Recognition of an SMI1/KNR4 family protein by a nanobody

The target was a bacterial protein of the SMI1/KNR4 family, or possibly one domain of it. Its site combined acidic side chains, hydrophobic patches and a glycine-rich loop.

Target sequence: MAPNDIATIESALGFFLPKSYVDVVTNYPAELANTEAPDFGLFDDPTLIIDANRTVRTDGYCGEPWPDQYVIIGENGCGDYYVVTKNATQFSVGFADHEAMECNPFASNLDEFVAKLIVEQNGG

Starting nanobody (VHH) sequence: EVQLVESGGGVVQPGGSLRLSCVASRIIVSERNMAWYRQTPGNQRDWLATISRRGRTKYADSVKGRFTVSRDNAKNTVYLQMNSLRPEDTALYYCRDLRTGYWGQGTLVTVSS

A model of the two together, with the target as the first chain:
Amino acid sequence: MAPNDIATIESALGFFLPKSYVDVVTNYPAELANTEAPDFGLFDDPTLIIDANRTVRTDGYCGEPWPDQYVIIGENGCGDYYVVTKNATQFSVGFADHEAMECNPFASNLDEFVAKLIVEQNGG
Amino acid sequence: EVQLVESGGGVVQPGGSLRLSCVASRIIVSERNMAWYRQTPGNQRDWLATISRRGRTKYADSVKGRFTVSRDNAKNTVYLQMNSLRPEDTALYYCRDLRTGYWGQGTLVTVSS
């Protein structure tokens, strides 16, 4: 993803993306690029990122208002989202369960998150 | 608002096939991930299959190799082709728009000898 794509996303959403997340998606992991992960893991497309984040803020998520602090970075294909927190000083990846509107811990950092996705793509 | 209408359910013998349809209105199915779930009485809805906006598909292990999700963008319709049906596939089947979380009303599939 190019730096201009980041500016496009931020302009469309009206907030800045966390720097550590920006660093990952502008250097998208090669191990994920040719897998299902761009659709069922970590989004690689500015349009997907904008649509997901805008829709939950406009329409809610599963009948509930979306907590503004959470930024969607991907999905698992089963109705759940992977999220990061807008202003977190420590980067972790949360899991927004479509049944319980709360962020459950998924990964302590992006490297662990990417590693988990690589395992999922290889072992199904 | 979003409306999802499932159809194609019915009664079939074990080993039979059915094709379920999910006709959507007020959304475009090719712009989001669409999924199929099923539910038996007293249980949570189980995820079965998803088709992504890019056309990639993903399946639960219990149906992999027997069920196929597809779509027809011109008809704004998502399909679930169910082959080699078993009595344990008896359930109410739901289509879901994963972007908004909205559900259809469901279509009943009964597999019995």

All structures and binding outcomes described here came from computational prediction, not measurement. Residues are numbered sequentially along each chain, without an antibody numbering scheme.

Initially, the binder's CDR2 arginines faced target Asp39, Asp44, Asp45 and Asp51, its framework residues Tyr37 and Trp47 met target Cys78, and its CDR3 reached target Thr55, Cys62 and His98. Each candidate was made from and compared with the baseline, the best design up to that point.

The first candidate, p.Thr50Gln with p.Leu98Ala, was predicted to bind worse than the starting design. Binder Thr50 in CDR2 had rested against target Phe40 and Gly77, hydrogen bonding to the latter's backbone, while binder Leu98 in CDR3 had covered target Gly79. The candidate could not be placed reliably, and the effects of the two mutations were inseparable.

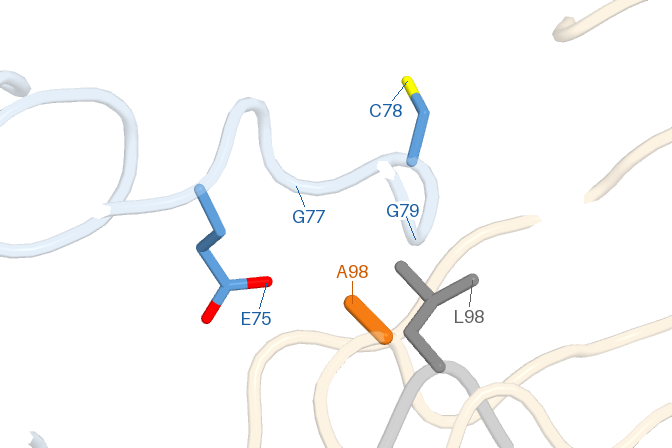
Binder p.Leu98Ala near target Gly77, Cys78 and Gly79, with the old side chain gray, the new one orange and target residues blue. Dashes in these pictures mark polar contacts in a single prediction; some don't hold up in repeat predictions, and the text doesn't count them.

In CDR3, p.Arg99Trp was expected to enhance affinity greatly. The arginine had touched target Asp51 and Thr55, with a hydrogen bond to the threonine. Tryptophan lay along target Leu48, Asp51, Ala52 and Thr55, and its backbone hydrogen bonded to target Tyr81. The broad indole probably covered the nonpolar parts of this helix better than a flexible, charged chain. Binder Arg54 also gained a hydrogen bond to the backbone of target Pro38. This candidate became the baseline.

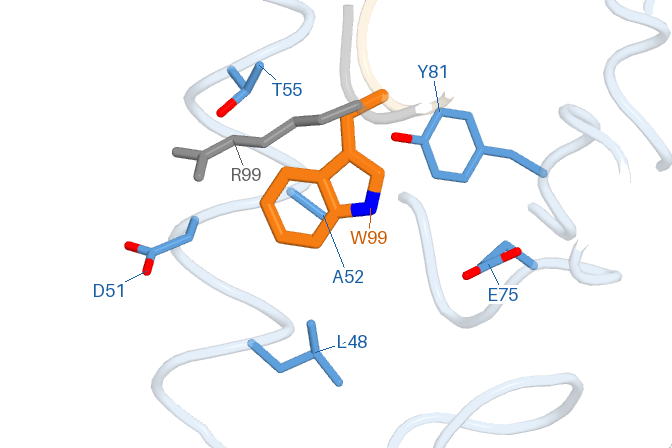
Binder p.Arg99Trp with target Leu48, Asp51, Ala52, Thr55 and Tyr81.

Predicted binding was sharply reduced by p.Thr100Met. Binder Thr100 had shared a main-chain hydrogen bond with target Cys62, and no dependable complex emerged for the mutant. Methionine has the same backbone groups, so that contact did not explain the loss.

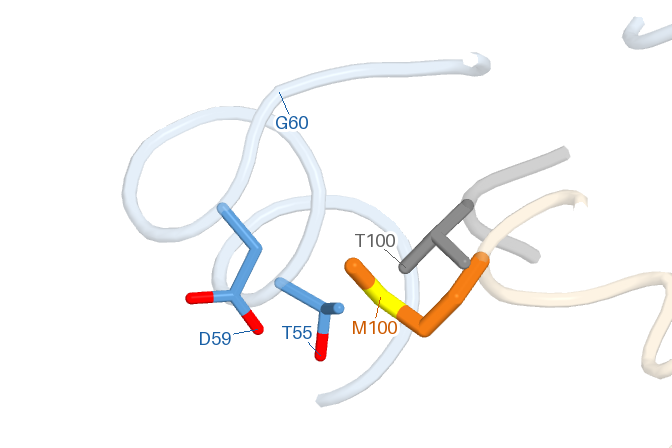
Binder p.Thr100Met beside target Thr55, Asp59 and Gly60.

Alone on the Trp99 baseline, p.Leu98Ala was expected to hurt binding severely. Leucine had pressed against target Gly77, whereas alanine only grazed target Tyr61, Gly79 and Tyr81. Glycine leaves the backbone exposed for close packing, and a methyl group was probably too short to use that surface.

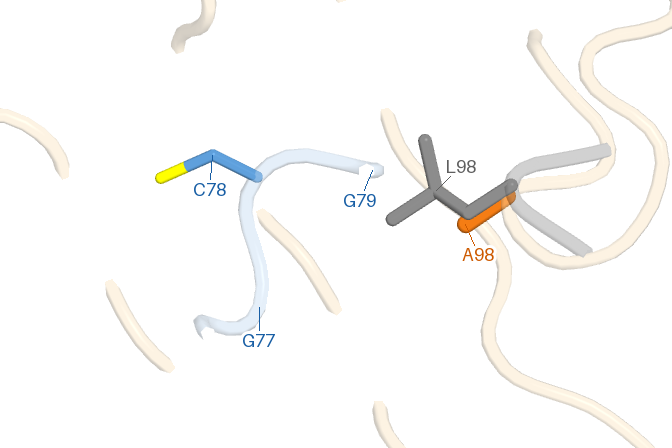
Binder p.Leu98Ala at the target loop of Gly77, Cys78 and Gly79.

A candidate combining p.Lys58Tyr with the reversion p.Trp99Arg was predicted to bind far worse. Binder Lys58 had lain against target Phe40 and hydrogen bonded to the backbone of target Asn76. The new arrangement was uncertain. Removing the indole from the target helix may have been enough to cause the decline, leaving the effect of tyrosine unknown.

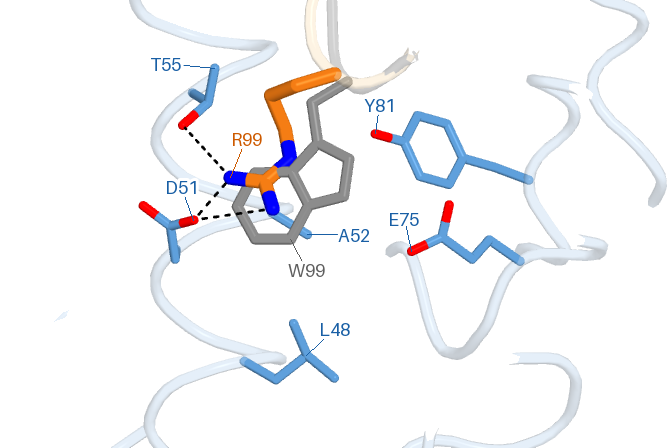
Binder p.Trp99Arg with target Leu48, Asp51, Ala52, Thr55 and Tyr81.

The CDR2 mutation p.Ser52Val was expected to reduce affinity substantially. Both side chains contacted target Asp39 and Phe40, but only serine hydrogen bonded to the aspartate. Binder Arg53 and Arg54 also lost their packing against target Leu48 and Asp39, respectively. A branched hydrocarbon probably suited the carboxylate less well than a small hydroxyl donor.

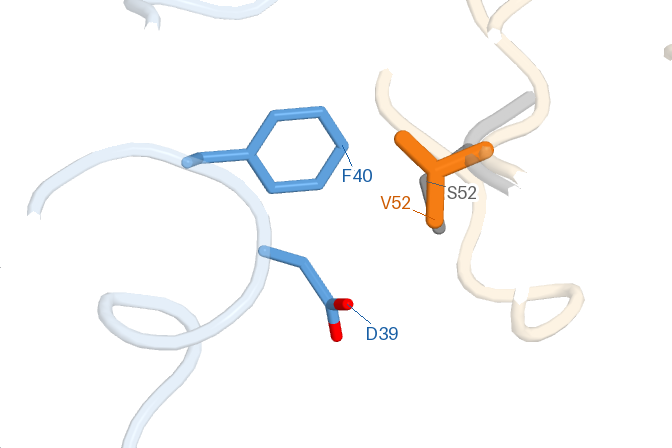
Binder p.Ser52Val beside target Asp39 and Phe40.

With p.Ser52Gly and p.Arg56Leu together, predicted binding was greatly reduced. Glycine lacked the hydrogen bond to target Asp39 and scarcely reached target Phe40. Leucine preserved the arginine's packing against target Glu36, Asp39 and Phe40, but not its salt bridge to Asp39. That carboxylate thus lost two polar partners, a plausible cause that could not be apportioned between the mutations.

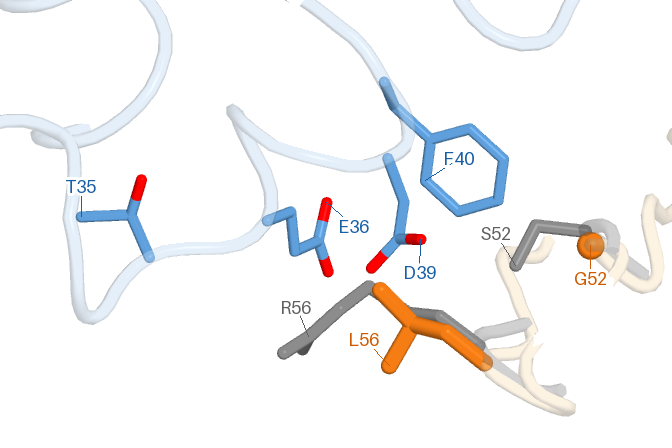
Binder p.Ser52Gly and p.Arg56Leu with target Thr35, Glu36, Asp39 and Phe40.

Pairing p.Arg32Tyr in CDR1 with p.Trp99Arg was expected to hurt binding badly. Binder position 32 made only glancing contact, with target Thr55 before and target Asp51 after. Of the tryptophan's partners, binder Arg99 retained only target Thr55, and binder Arg53 shifted its salt bridge from target Asp51 to Asp45. Lost coverage of the helix was a likely contributor, although neither mutation was isolated here.

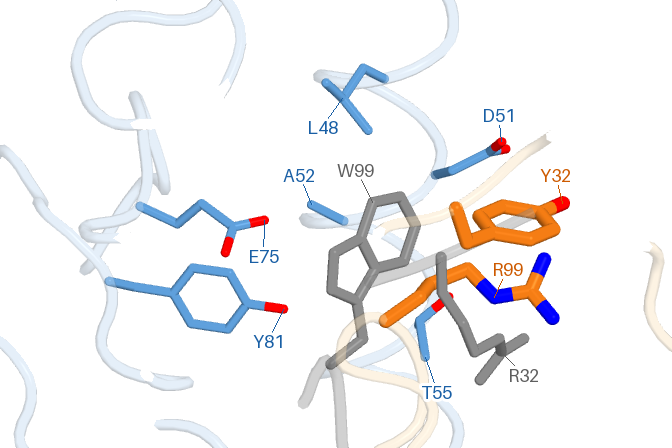
Binder p.Arg32Tyr and p.Trp99Arg with target Leu48, Asp51, Ala52 and Thr55.

The p.Arg53Tyr candidate was predicted to bind worse. Tyrosine kept the contact with target Leu48 but exchanged a salt bridge to target Asp51 for a hydrogen bond to target Asp45. Neighboring binder Arg54 gained a salt bridge to that same Asp45 and lost its bond to the backbone of target Pro38. The ring may have shifted the loop unfavorably, but these mixed changes gave no clear cause.

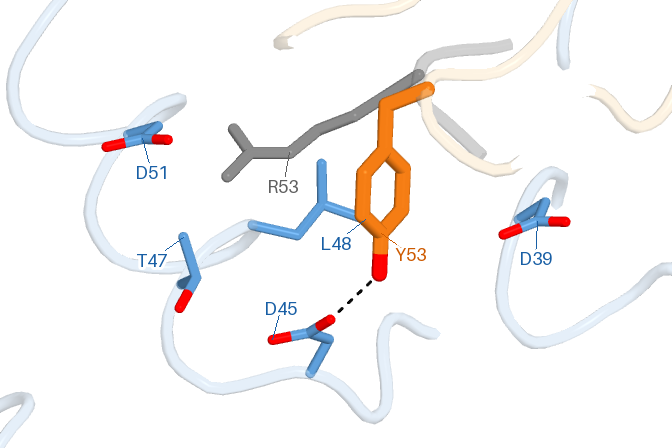
Binder p.Arg53Tyr among target Asp45, Leu48 and Asp51.

A large reduction in affinity was expected from p.Arg54Tyr. The arginine had formed salt bridges with target Asp39 and Asp44 and a hydrogen bond to the backbone of target Pro38. The mutant had no trustworthy placement, presumably because a neutral ring could not replace a guanidinium group in this acidic patch.

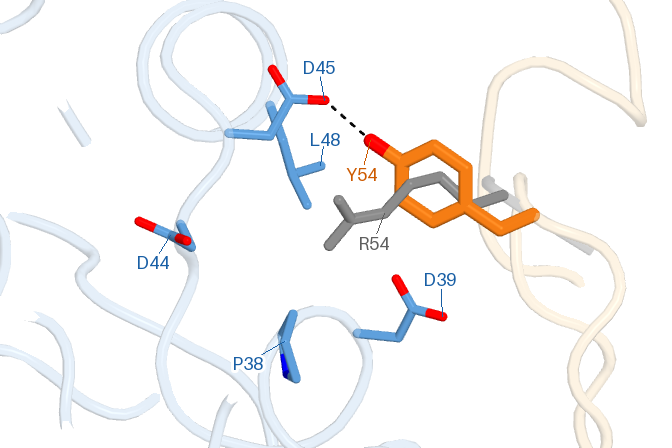
Binder p.Arg54Tyr near target Pro38, Asp39, Asp44 and Asp45.

For p.Leu98Met, predicted binding was strongly reduced. Leucine had contacted target Gly77, while the methionine variant settled into no well-defined complex. Hydrophobicity alone appeared insufficient, and leucine's branched shape may have fitted the loop better than a flexible thioether chain.

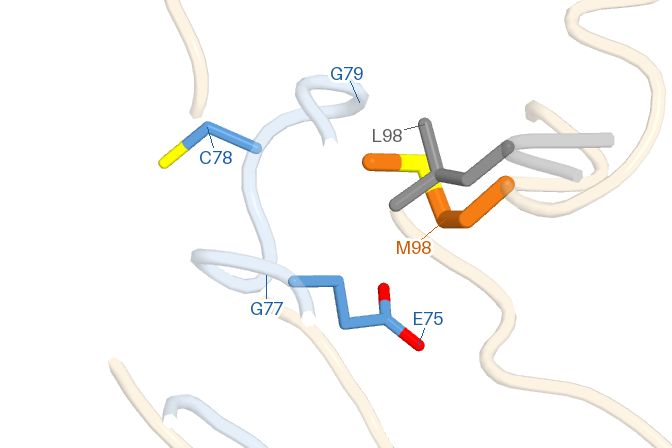
Binder p.Leu98Met with target Glu75, Gly77, Cys78 and Gly79.

The CDR2 pair p.Thr50Val and p.Arg53Val was expected to help binding. Binder Val50 still met target Phe40 and Gly77, without threonine's hydrogen bond, and binder Val53 still met target Leu48, without the salt bridge to target Asp51. Binder Trp99 traded packing against target Leu48 and Asp51 for target Phe43 and Glu75. Compact nonpolar groups apparently sufficed beside these hydrophobic residues, though neither valine could be credited alone. Both entered the baseline.

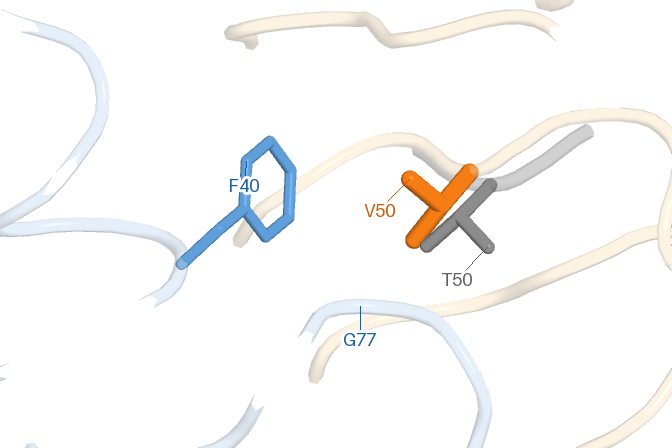
Binder p.Thr50Val against target Phe40 and Gly77.

On this baseline, p.Thr100Met was predicted to bind far worse, as it had been before. Threonine's main-chain bond to target Cys62 again gave way to an uncertain complex. Its β-branched side chain might have supported the shape of CDR3, but the contacts did not establish this.

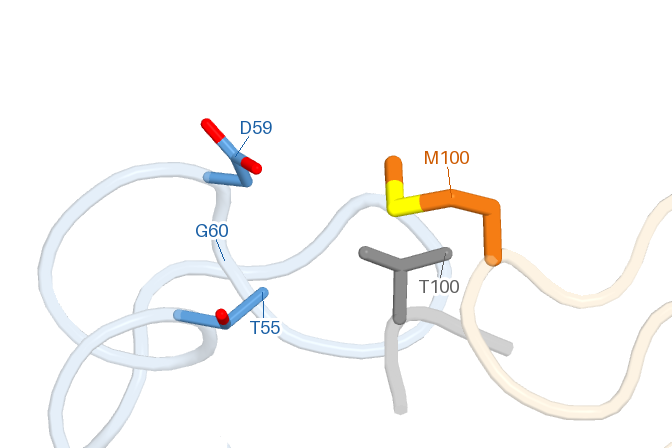
Binder p.Thr100Met near target Thr55, Asp59 and Gly60.

Predicted binding was improved by p.Asn33Thr in CDR1. Both residues touched and hydrogen bonded to target Glu75, so the visible differences lay elsewhere. Binder Arg32 gained a salt bridge to target Asp59, binder Leu98 reached target Cys78, and binder Trp99 regained target Leu48 while giving up its packing against target Phe43 and Glu75. Threonine may have let the adjacent loops seat more favorably, and it was carried forward.

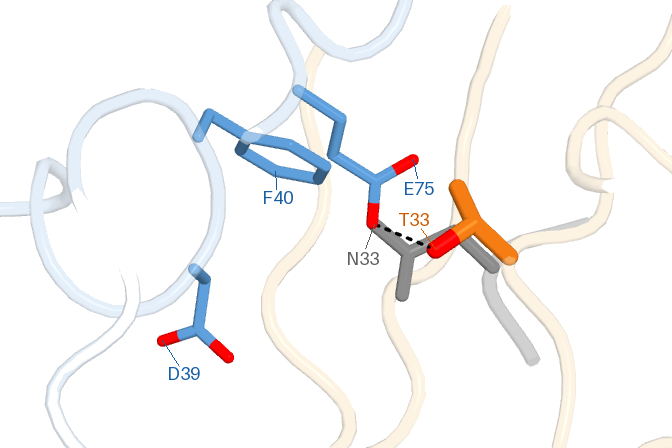
Binder p.Asn33Thr with target Asp39, Phe40 and Glu75.

The mutation p.Ser52Glu was expected to reduce affinity drastically. Serine had hydrogen bonded to target Asp39, and the mutant could not be positioned with confidence. A longer, negatively charged side chain probably crowded this spot and repelled the aspartate.

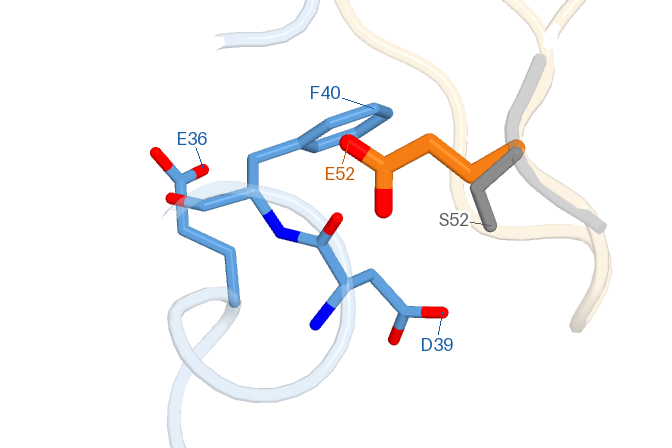
Binder p.Ser52Glu, laid onto the earlier design's pose, near target Glu36, Asp39 and Phe40.

A candidate carrying p.Arg96Gly and p.Thr100Arg was predicted to bind much worse. Binder Arg96 had leaned on target His98, whereas glycine made no lasting contact. Binder Arg100 formed a salt bridge with target Asp51 in place of the main-chain bond to target Cys62, and binder Arg32 lost target Asp59. The new ion pair apparently did not offset these losses, though each mutation's share was unresolved.

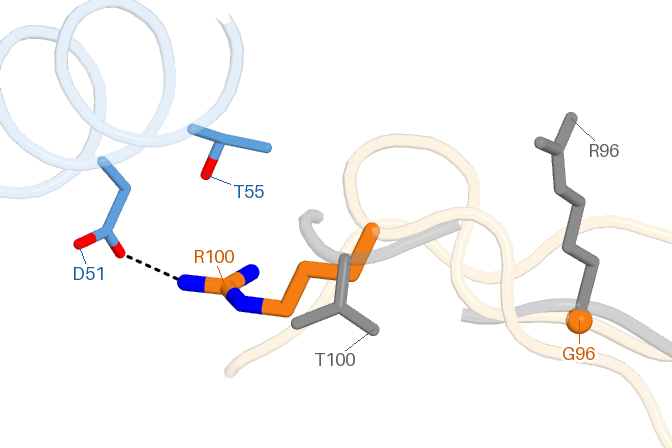
Binder p.Arg96Gly and p.Thr100Arg near target Asp51 and Thr55, with the old binder laid onto the new pose.

Together, p.Val50Tyr and p.Leu98Val were expected to hurt binding greatly. Tyrosine kept the contacts with target Phe40 and Gly77, but binder Val98 reached only target Gly77, where leucine had also covered Cys78 and Gly79. Binder Trp47 lost a hydrogen bond to the backbone of target Gly77, and binder Arg32 lost its salt bridge. Added bulk at position 50, shorter reach at 98, or both may have unseated the binder.

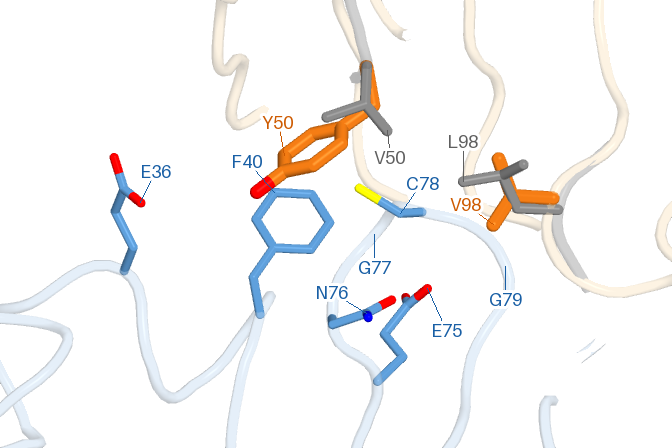
Binder p.Val50Tyr and p.Leu98Val with target Phe40, Gly77, Cys78 and Gly79.

The best design carried p.Asn33Thr, p.Thr50Val, p.Arg53Val and p.Arg99Trp. It was predicted to bind far better than the starting nanobody, with a confidently modelled interface.

Final sequence: EVQLVESGGGVVQPGGSLRLSCVASRIIVSERTMAWYRQTPGNQRDWLAVISVRGRTKYADSVKGRFTVSRDNAKNTVYLQMNSLRPEDTALYYCRDLWTGYWGQGTLVTVSS

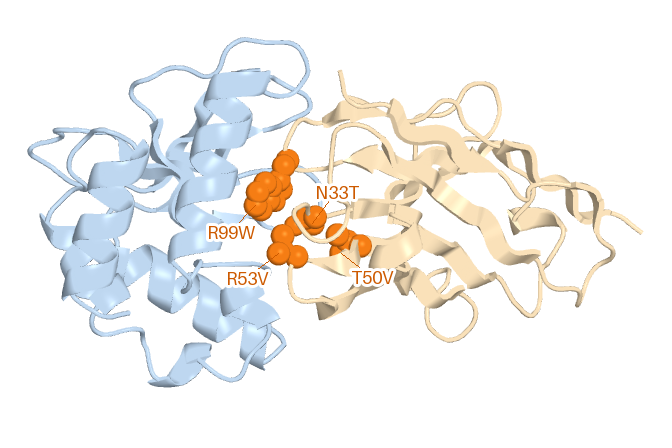
The whole final complex, with the target pale blue, the binder pale orange and side chains that differ from the start as orange spheres.

Against this target, the predictions favored tryptophan at binder position 99 to cover the target helix from Leu48 to Thr55, and leucine at binder position 98 against the glycine-rich loop. At the acidic patch around target Asp39, they favored the small hydroxyl of binder Ser52 and the positive charge of binder Arg54, with less direct support for binder Arg56. They also favored threonine at binder position 33 beside target Glu75, valines as a pair at binder positions 50 and 53 beside target Phe40 and Leu48, and retention of binder Thr100 opposite target Cys62. On the binder, they argued against shorter or unbranched side chains at 98, long ones at 100, tyrosine at 53 or 54, and any loss of the hydroxyl or addition of negative charge at 52.